# A minibinder against the regulator of nucleoside diphosphate kinase

The target, the regulator of nucleoside diphosphate kinase from *Caenispirillum bisanense*: MTVATRPPVFVTPEDFRRLYTLAEDAERRTPEVAAYLLDELERAQQVPAADLPPDAVGMGSRVTYRDDATGRERSVTLVFPGEESADAGAVSILTPVGAALFGMRPGAAIDWTTPGGQPRTLTVLAVAPPA

The starting binder, 88 residues long: MTEEQLRRLLRAVYEKNKRKLEERLRRGEISRRAFNVLMRILERNEREGPKGVLEDYAEELERIYREGSEGERDAAYDLVEDIILHFY

In silico complex, binder last:
């Protein structure tokens, strides 16, 4: 496994604790997402909310991304499990895309695979901090 | 996520996407045939949950991707992406 050096995510101490517990609880149901999140959290820098970088995806961030294969854009809000909303586009951190978006900044890209096995690349275009 | 939270999300995804598909049909962006296929996917997802939904409809989706109009491909991508984002 090749691990690229990537910057640590910034997270508040309270969100760190919540996310860590959620990831541990998810290890049996979604082991790949859980392992990814635990690795990110173990490298995380904990800061007060006022010091969170506004252009990095965090909990509550609104993220606009582009599917590079189709050119389609979509905006989502990254939320904790239980806060999902179809109309508001609120998607859980405990999904493959949600977890991958965590910590990203505009210009960064993630690769993922559809249920049909097709590779996709999503490029972050914009990040807005929570209101 | 609790079982009740999942049911609420499944219903909300259904209602949101049904409105979008009906609007696309009304605007002439998709055919009745494509509308019916996408609605069956959406109805199956809401009633039975997401497991196997995209796989069971893969041939019909592939036909839309290959042979559909731009509007039909857009509608199918939009629905499939929404199901993936919330449930996969």
């Amino acid at each position: 496994m090749t691990v690229a050096t990537r910057p640590p995510v910034f997270v508040t101490p309270e969100d760190f604790r919540r996310l860590y517990t959620l990831a541990e609880d998810a290890e049996r149901r979604t082991p790949e997402v859980a392992a990814y999140l635990l690795d990110e959290l173990e490298r995380a820098q904990q800061v007060p909310a006022a010091d969170l970088p506004p252009d990095a995806v965090g909990m509550g961030s609104r993220v606009t991304y582009r599917d590079d294969a189709t050119g389609r854009e979509r905006s989502v809000t990254l939320v904790f499990p239980g806060e999902e909303s179809a109309d508001a586009g609120a998607v859980s951190i405990l999904t493959p895309v949600g977890a991958a978006l965590f910590g990203m900044r505009p210009g960064a890209a993630i690769d993922w695979t559809t249920p049909g096995g097709q590779p996709r690349t999503l490029t972050v275009l914009a990040v807005a901090p929570p209101a | 996520m609790t079982e009740e939270q999942l049911r609420r999300l499944l219903r909300a995804v259904y209602e949101k996407n049904k409105r979008k598909l009906e609007e696309r049909l009304r605007r002439g962006e998709i055919s009745r045939r494509a509308f019916n296929v996408l609605m069956r996917i959406l109805e199956r997802n809401e009633r039975e949950g997401p497991k196997g939904v995209l796989e069971d409809y893969a041939e019909e989706l592939e036909r839309i991707y290959r042979e559909g109009s731009e509007g039909e491909r857009d509608a199918a991508y939009d629905l499939v992406e929404d199901i993936i984002l919330h449930f996969y």

The site combined two strand arginines, R72 and R74, a hydrophobic patch around V97, W112 and P115, and a loop running through E84, S85, A86 and D87. The binder's helix 4 faced the arginines and the patch, while helix 1 met the loop.

All structures and binding effects here were computed, and none was tested experimentally. Each trial made two swaps in the template, the best binder up to that point.

## Helix 4 and the hydrophobic patch

In trial 1, Q5→A and I84→W gave a binder likely on par with the template, which was kept. Q5, in helix 1, had only grazed target G82. I84, in helix 4, had rested on target W112 and P115, and the tryptophan kept W112 while trading P115 for V97 and L122. Binder Y88 also left that proline, so the larger ring seemed to redistribute the packing without improving it.

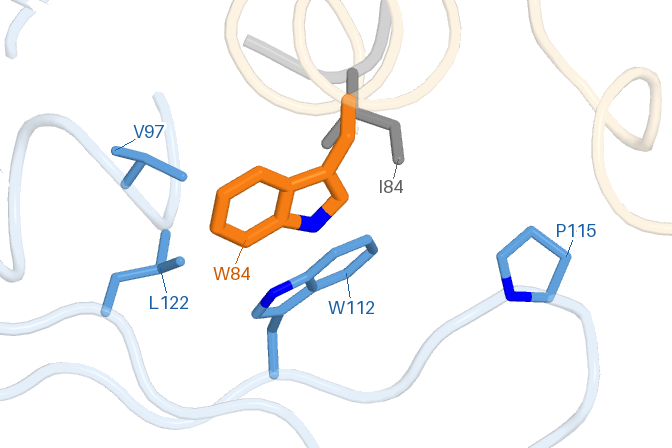
I84→W beside target V97, W112, P115 and L122, with the old side chain gray, the new one orange and target residues blue. Throughout, dashed lines are the polar contacts of just the one model drawn; only those that persist from model to model count as bonds in the text.

With E55→D and L85→N in trial 2, the modelled complex weakened sharply. Position 55, in helix 3, stayed marginal to the interface. L85 had lain against target R74 and V97, and the asparagine kept the valine contact and hydrogen-bonded to target Y65 but lost R74. An amide was probably a poor substitute for leucine's nonpolar surface.

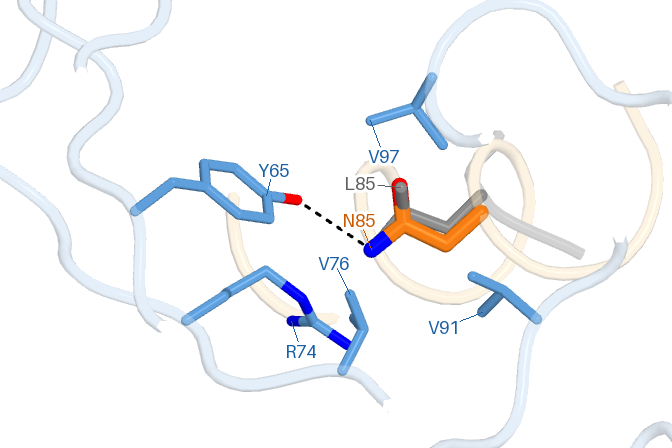
L85→N among target Y65, R74, V76, V91 and V97.

The outcome of D82→L and I84→D in trial 3 was a large predicted loss of binding. The complex could not be modelled reliably, leaving only the old contacts to reason from. One swap removed the salt bridge to target R74, and the other put a charge where isoleucine had covered target W112 and P115.

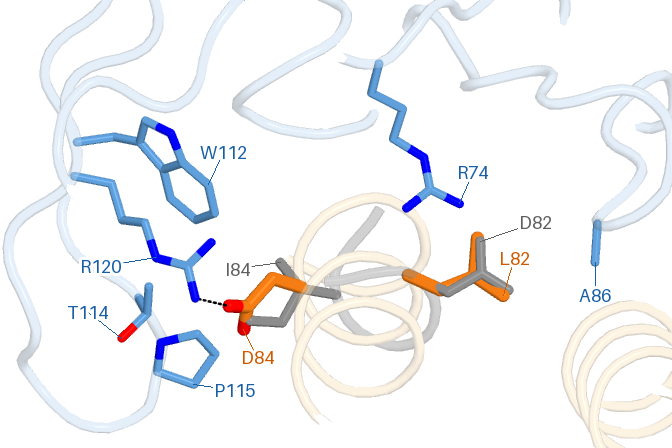
I84→D and D82→L, with target R74, W112, T114 and P115.

Trial 4, I84→Y with Y88→V, likely made a poorer binder. The tyrosine at 84 packed against target V97 and W112, while the valine at the binder's C terminus merely brushed target P96. Both positions had given up target P115. Since an aromatic at 84 had been tolerated in trial 1, I suspected the shortening at 88 more.

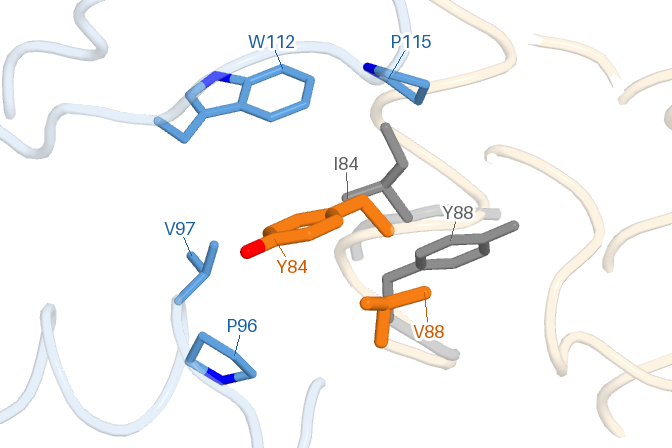
I84→Y and Y88→V near target P96, V97, W112 and P115.

## The loop around target A86

After T2→S and H86→R in trial 5, predicted binding fell steeply, and no dependable arrangement of the two chains emerged. T2 had made no lasting contact, whereas H86, in helix 4, had lightly touched target S85, A86, A90 and V91. A long, charged arginine may have been hard to accommodate among these small, uncharged residues.

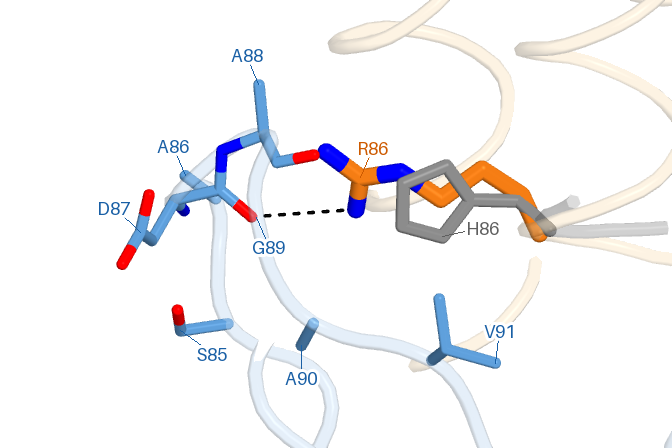
H86→R beside target S85, A86, A90 and V91.

Trial 6 paired A12→D with D82→L, and the result was a predicted loss of binding. Position 12, in helix 1, only skimmed target A86 before and after. Leucine at 82 hardly reached target R74, so the salt bridge went with little in return. The drop was smaller than in trial 3, which shared D82→L, suggesting that aspartate had been costlier at 84 than at 12.

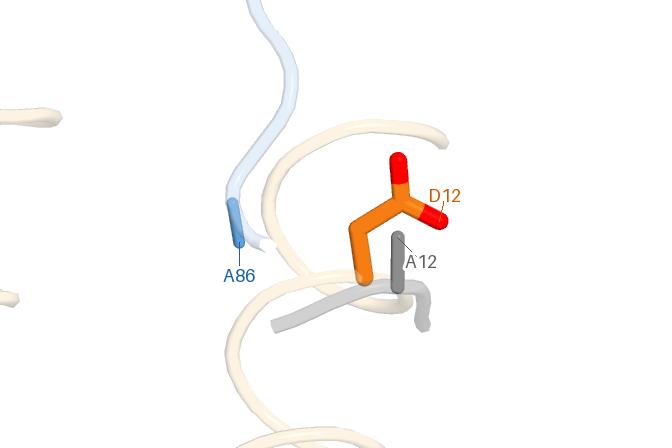
A12→D next to target A86.

## The arginine pair and its neighbours

D78→Y and L85→Y, in trial 7, likely made a much poorer binder. D78 had formed salt bridges with target R72 and R74, and L85 had packed against target R74 and V97. No trustworthy model of the new interface was obtained, but two bulky rings on this face of helix 4, with one acid gone, plausibly upset both fit and charge pairing.

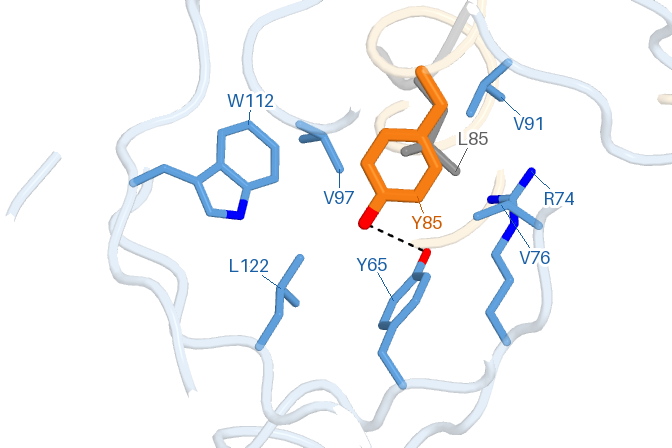
L85→Y with target Y65, R74, V97 and W112.

With E81→Y and I84→A in trial 8, the complex was predicted to weaken greatly. Its geometry was again too uncertain to read. The swaps removed a glutamate that had bridged both target arginines and trimmed the side chain covering target W112 and P115, and either could have been responsible.

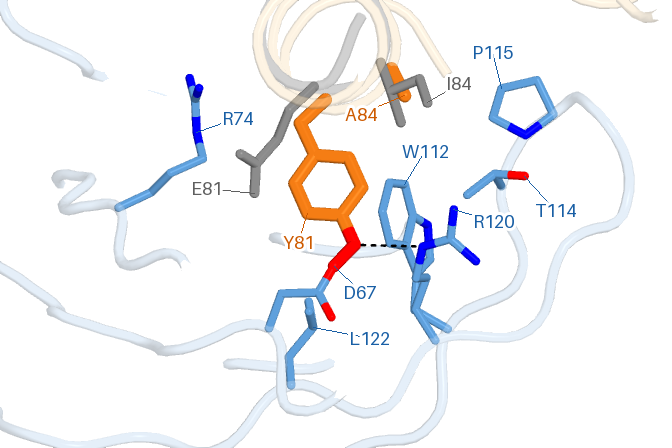
E81→Y and I84→A near target D67, R74, W112 and P115.

The outcome of R19→Q and D78→N in trial 9 was a loss in computed binding. R19, in helix 1, had paired with target D87, and glutamine found no stable partner. Asparagine at 78 retained a backbone hydrogen bond to target R74 but lost both salt bridges. Because these swaps changed shape only modestly, the missing charges were the likely cause.

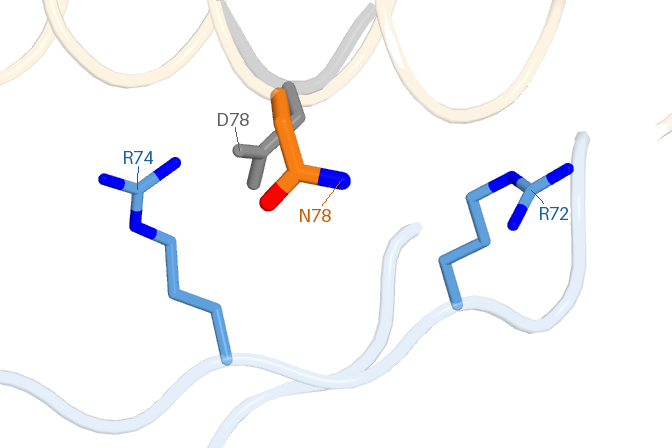
D78→N facing target R72 and R74.

In trial 10, L85→Y with Y88→H likely gave a weaker binder. Tyrosine at 85 kept the leucine's partners and added target Y65 and W112, while histidine at 88 still lay on target P115. The broader packing brought no net benefit, and the contacts did not clearly explain the loss. Trial 7, which shared L85→Y, had fared worse, hinting that replacing D78 was costlier than this change at 88.

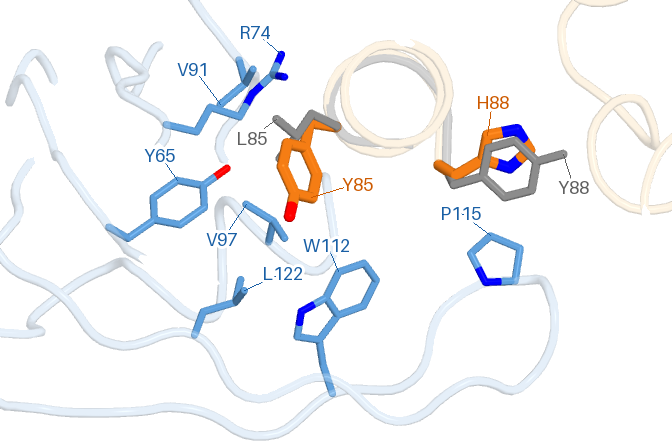
L85→Y and Y88→H with target Y65, R74, V97, W112 and P115.

Following D74→E and E81→Q in trial 11, the modelled complex weakened. The longer acid at binder position 74 kept its salt bridge to target R72. Glutamine at 81, however, lost both arginine pairings and made only glancing contacts. Binder E70 picked up target R72 as binder D78 released it, apparently too little to offset the neutralized glutamate.

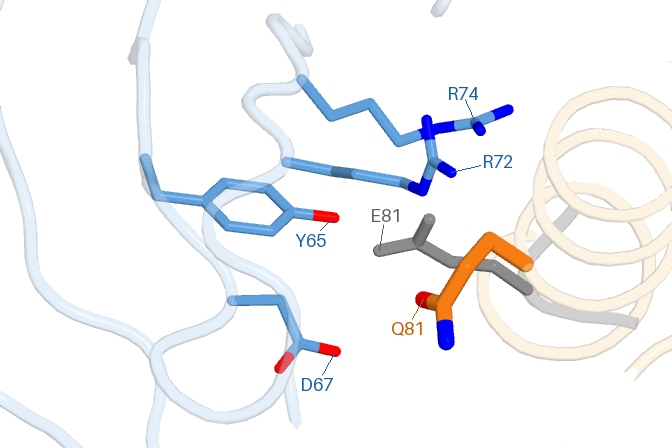
E81→Q among target Y65, D67, R72 and R74.

## The margins of the interface

The outcome of G52→E and H86→F in trial 12 was a predicted gain in binding, and this design became the template. Position 52, in helix 3, had no persistent target contact in either form. Phenylalanine at 86 packed against target S85, A86 and V91, which histidine had only grazed. A nonpolar ring probably suited that surface, though replacing a helical glycine might also have steadied the binder. D78's backbone hydrogen bond to target R74 disappeared, so it seemed dispensable.

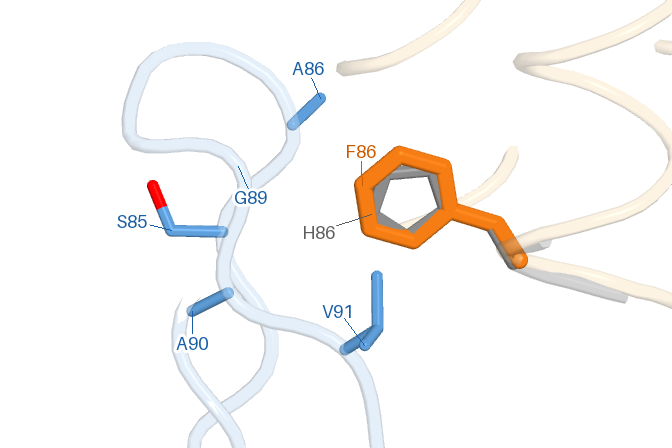
H86→F beside target S85, A86, A90 and V91.

Trial 13 introduced K20→E and K51→A, likely yielding a better binder, and both swaps were carried forward. Neither position, in helices 1 and 3 respectively, touched the target consistently before or after, so contacts did not account for the gain. One possibility was that a more negative binder better complemented the arginine pair.

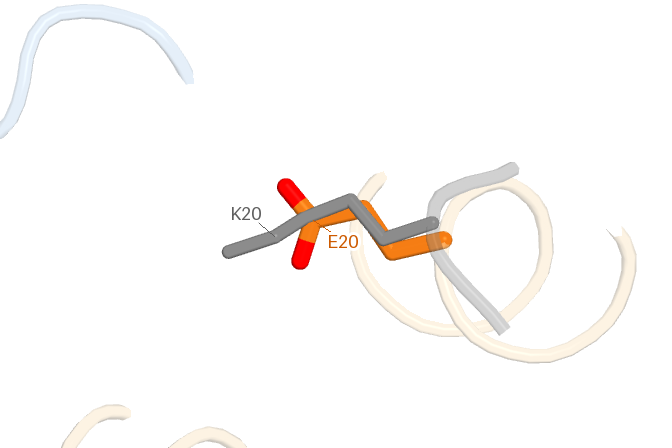
K20→E, with no target residue close enough to be drawn.

With P50→H and E55→R in trial 14, the complex was predicted to strengthen, and the template took on both. Loop position 50 stayed clear of the target. Unlike the glutamate, R55 hydrogen-bonded to the backbone of target P115 and packed against target G116, as suits a long side chain rich in hydrogen-bond donors. Binder L54 left the proline, while Y88 gained packing on target P96 and W112 and a hydrogen bond to the T113 backbone. Either swap could have encouraged that resettling.

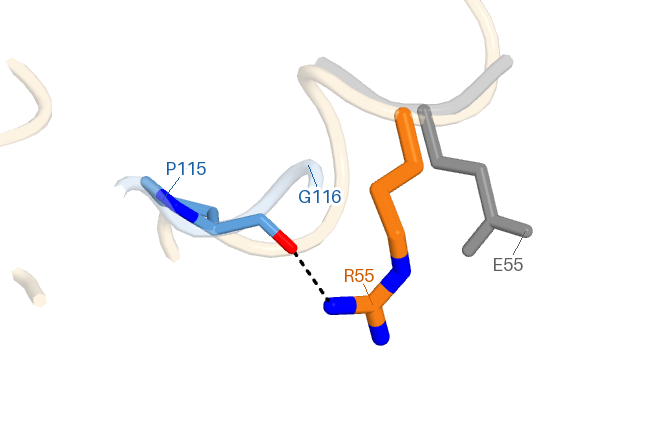
E55→R next to target P115 and G116.

## The C terminus and the acidic face

The outcome of D82→E and Y88→L in trial 15 was a large predicted loss of binding. Glutamate at 82 preserved the salt bridge to target R74. Y88 had packed against target P96, W112, T114 and P115 and hydrogen-bonded to the backbone of T113 and T114, whereas leucine kept only P96. Losing the ring and hydroxyl seemed the main cost, although the salt bridges from binder R19 to target D87 and from binder E81 to target R72 also broke.

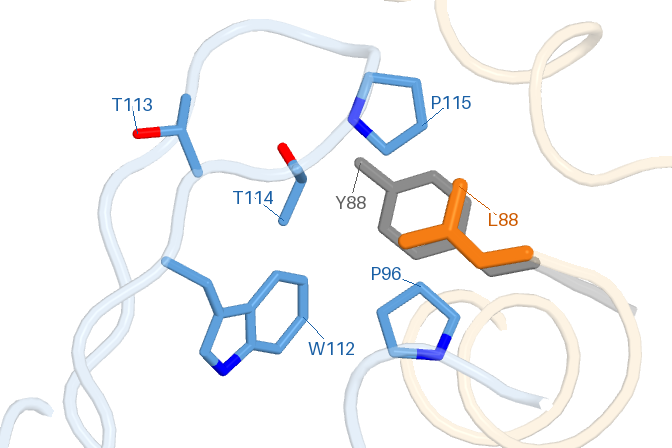
Y88→L with target P96, W112, T113, T114 and P115.

In trial 16, K16→H and E81→Y likely made a far poorer binder. Histidine, in helix 1, removed a like-charge approach to target R74 and hydrogen-bonded to target D87. Tyrosine at 81 hydrogen-bonded to target D67 and packed against target R74, W112 and L122, but gave up both salt bridges. As in trials 8 and 11, the loss accompanied removal of this acid, whose charge probably mattered more than added packing.

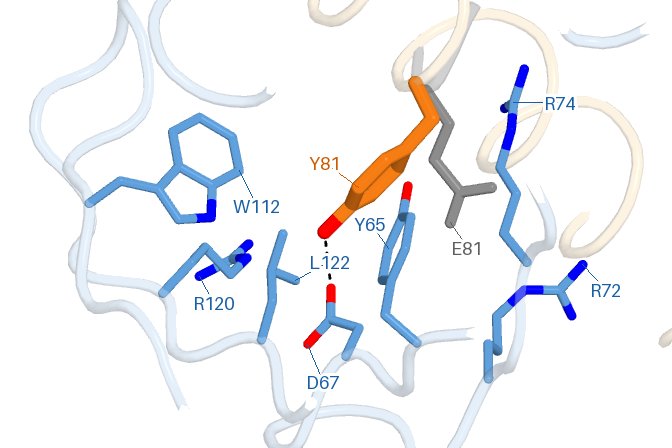
E81→Y among target D67, R72, R74, W112 and L122.

## The complex as a whole

The best design came from trial 14 and carried K20→E, P50→H, K51→A, G52→E, E55→R and H86→F. Its interface was modelled with confidence, and it was predicted to bind far better than the starting binder.

Its sequence: MTEEQLRRLLRAVYEKNKRELEERLRRGEISRRAFNVLMRILERNEREGHAEVLRDYAEELERIYREGSEGERDAAYDLVEDIILFFY

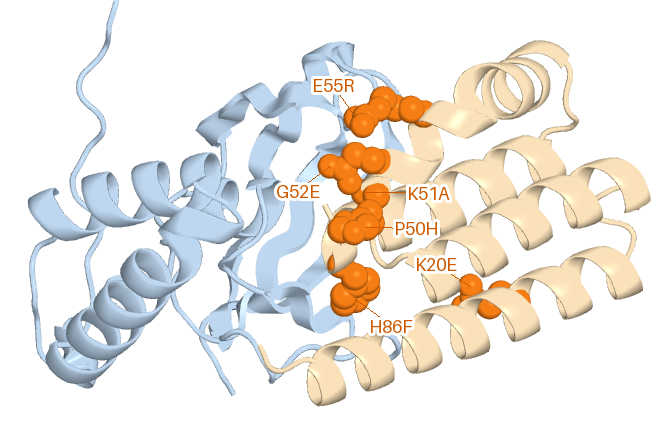
The whole final complex, with the target pale blue, the binder pale orange and side chains that differ from the start as orange spheres.

## What this target wants

Since swaps always came in pairs, individual preferences remained inferences. The predictions favored an acidic face on helix 4, with binder D74, D78, E81 and D82 opposite target R72 and R74, and binder R19 paired with target D87. Every design that neutralized 78, 81 or 82 fared worse, even with an amide of similar size.

Beside these charges, the models favored nonpolar packing: isoleucine at binder position 84, with tryptophan apparently tolerated, leucine at 85 and phenylalanine at 86. Tyrosine at 88 and arginine at 55 added packing and hydrogen bonds to the target backbone from T113 to P115.

The predictions argued against aspartate or alanine at 84, asparagine or tyrosine at 85, arginine at 86, and valine, leucine or histidine at 88. Above all, they favored keeping the salt bridges to the arginine pair and adding contact around them.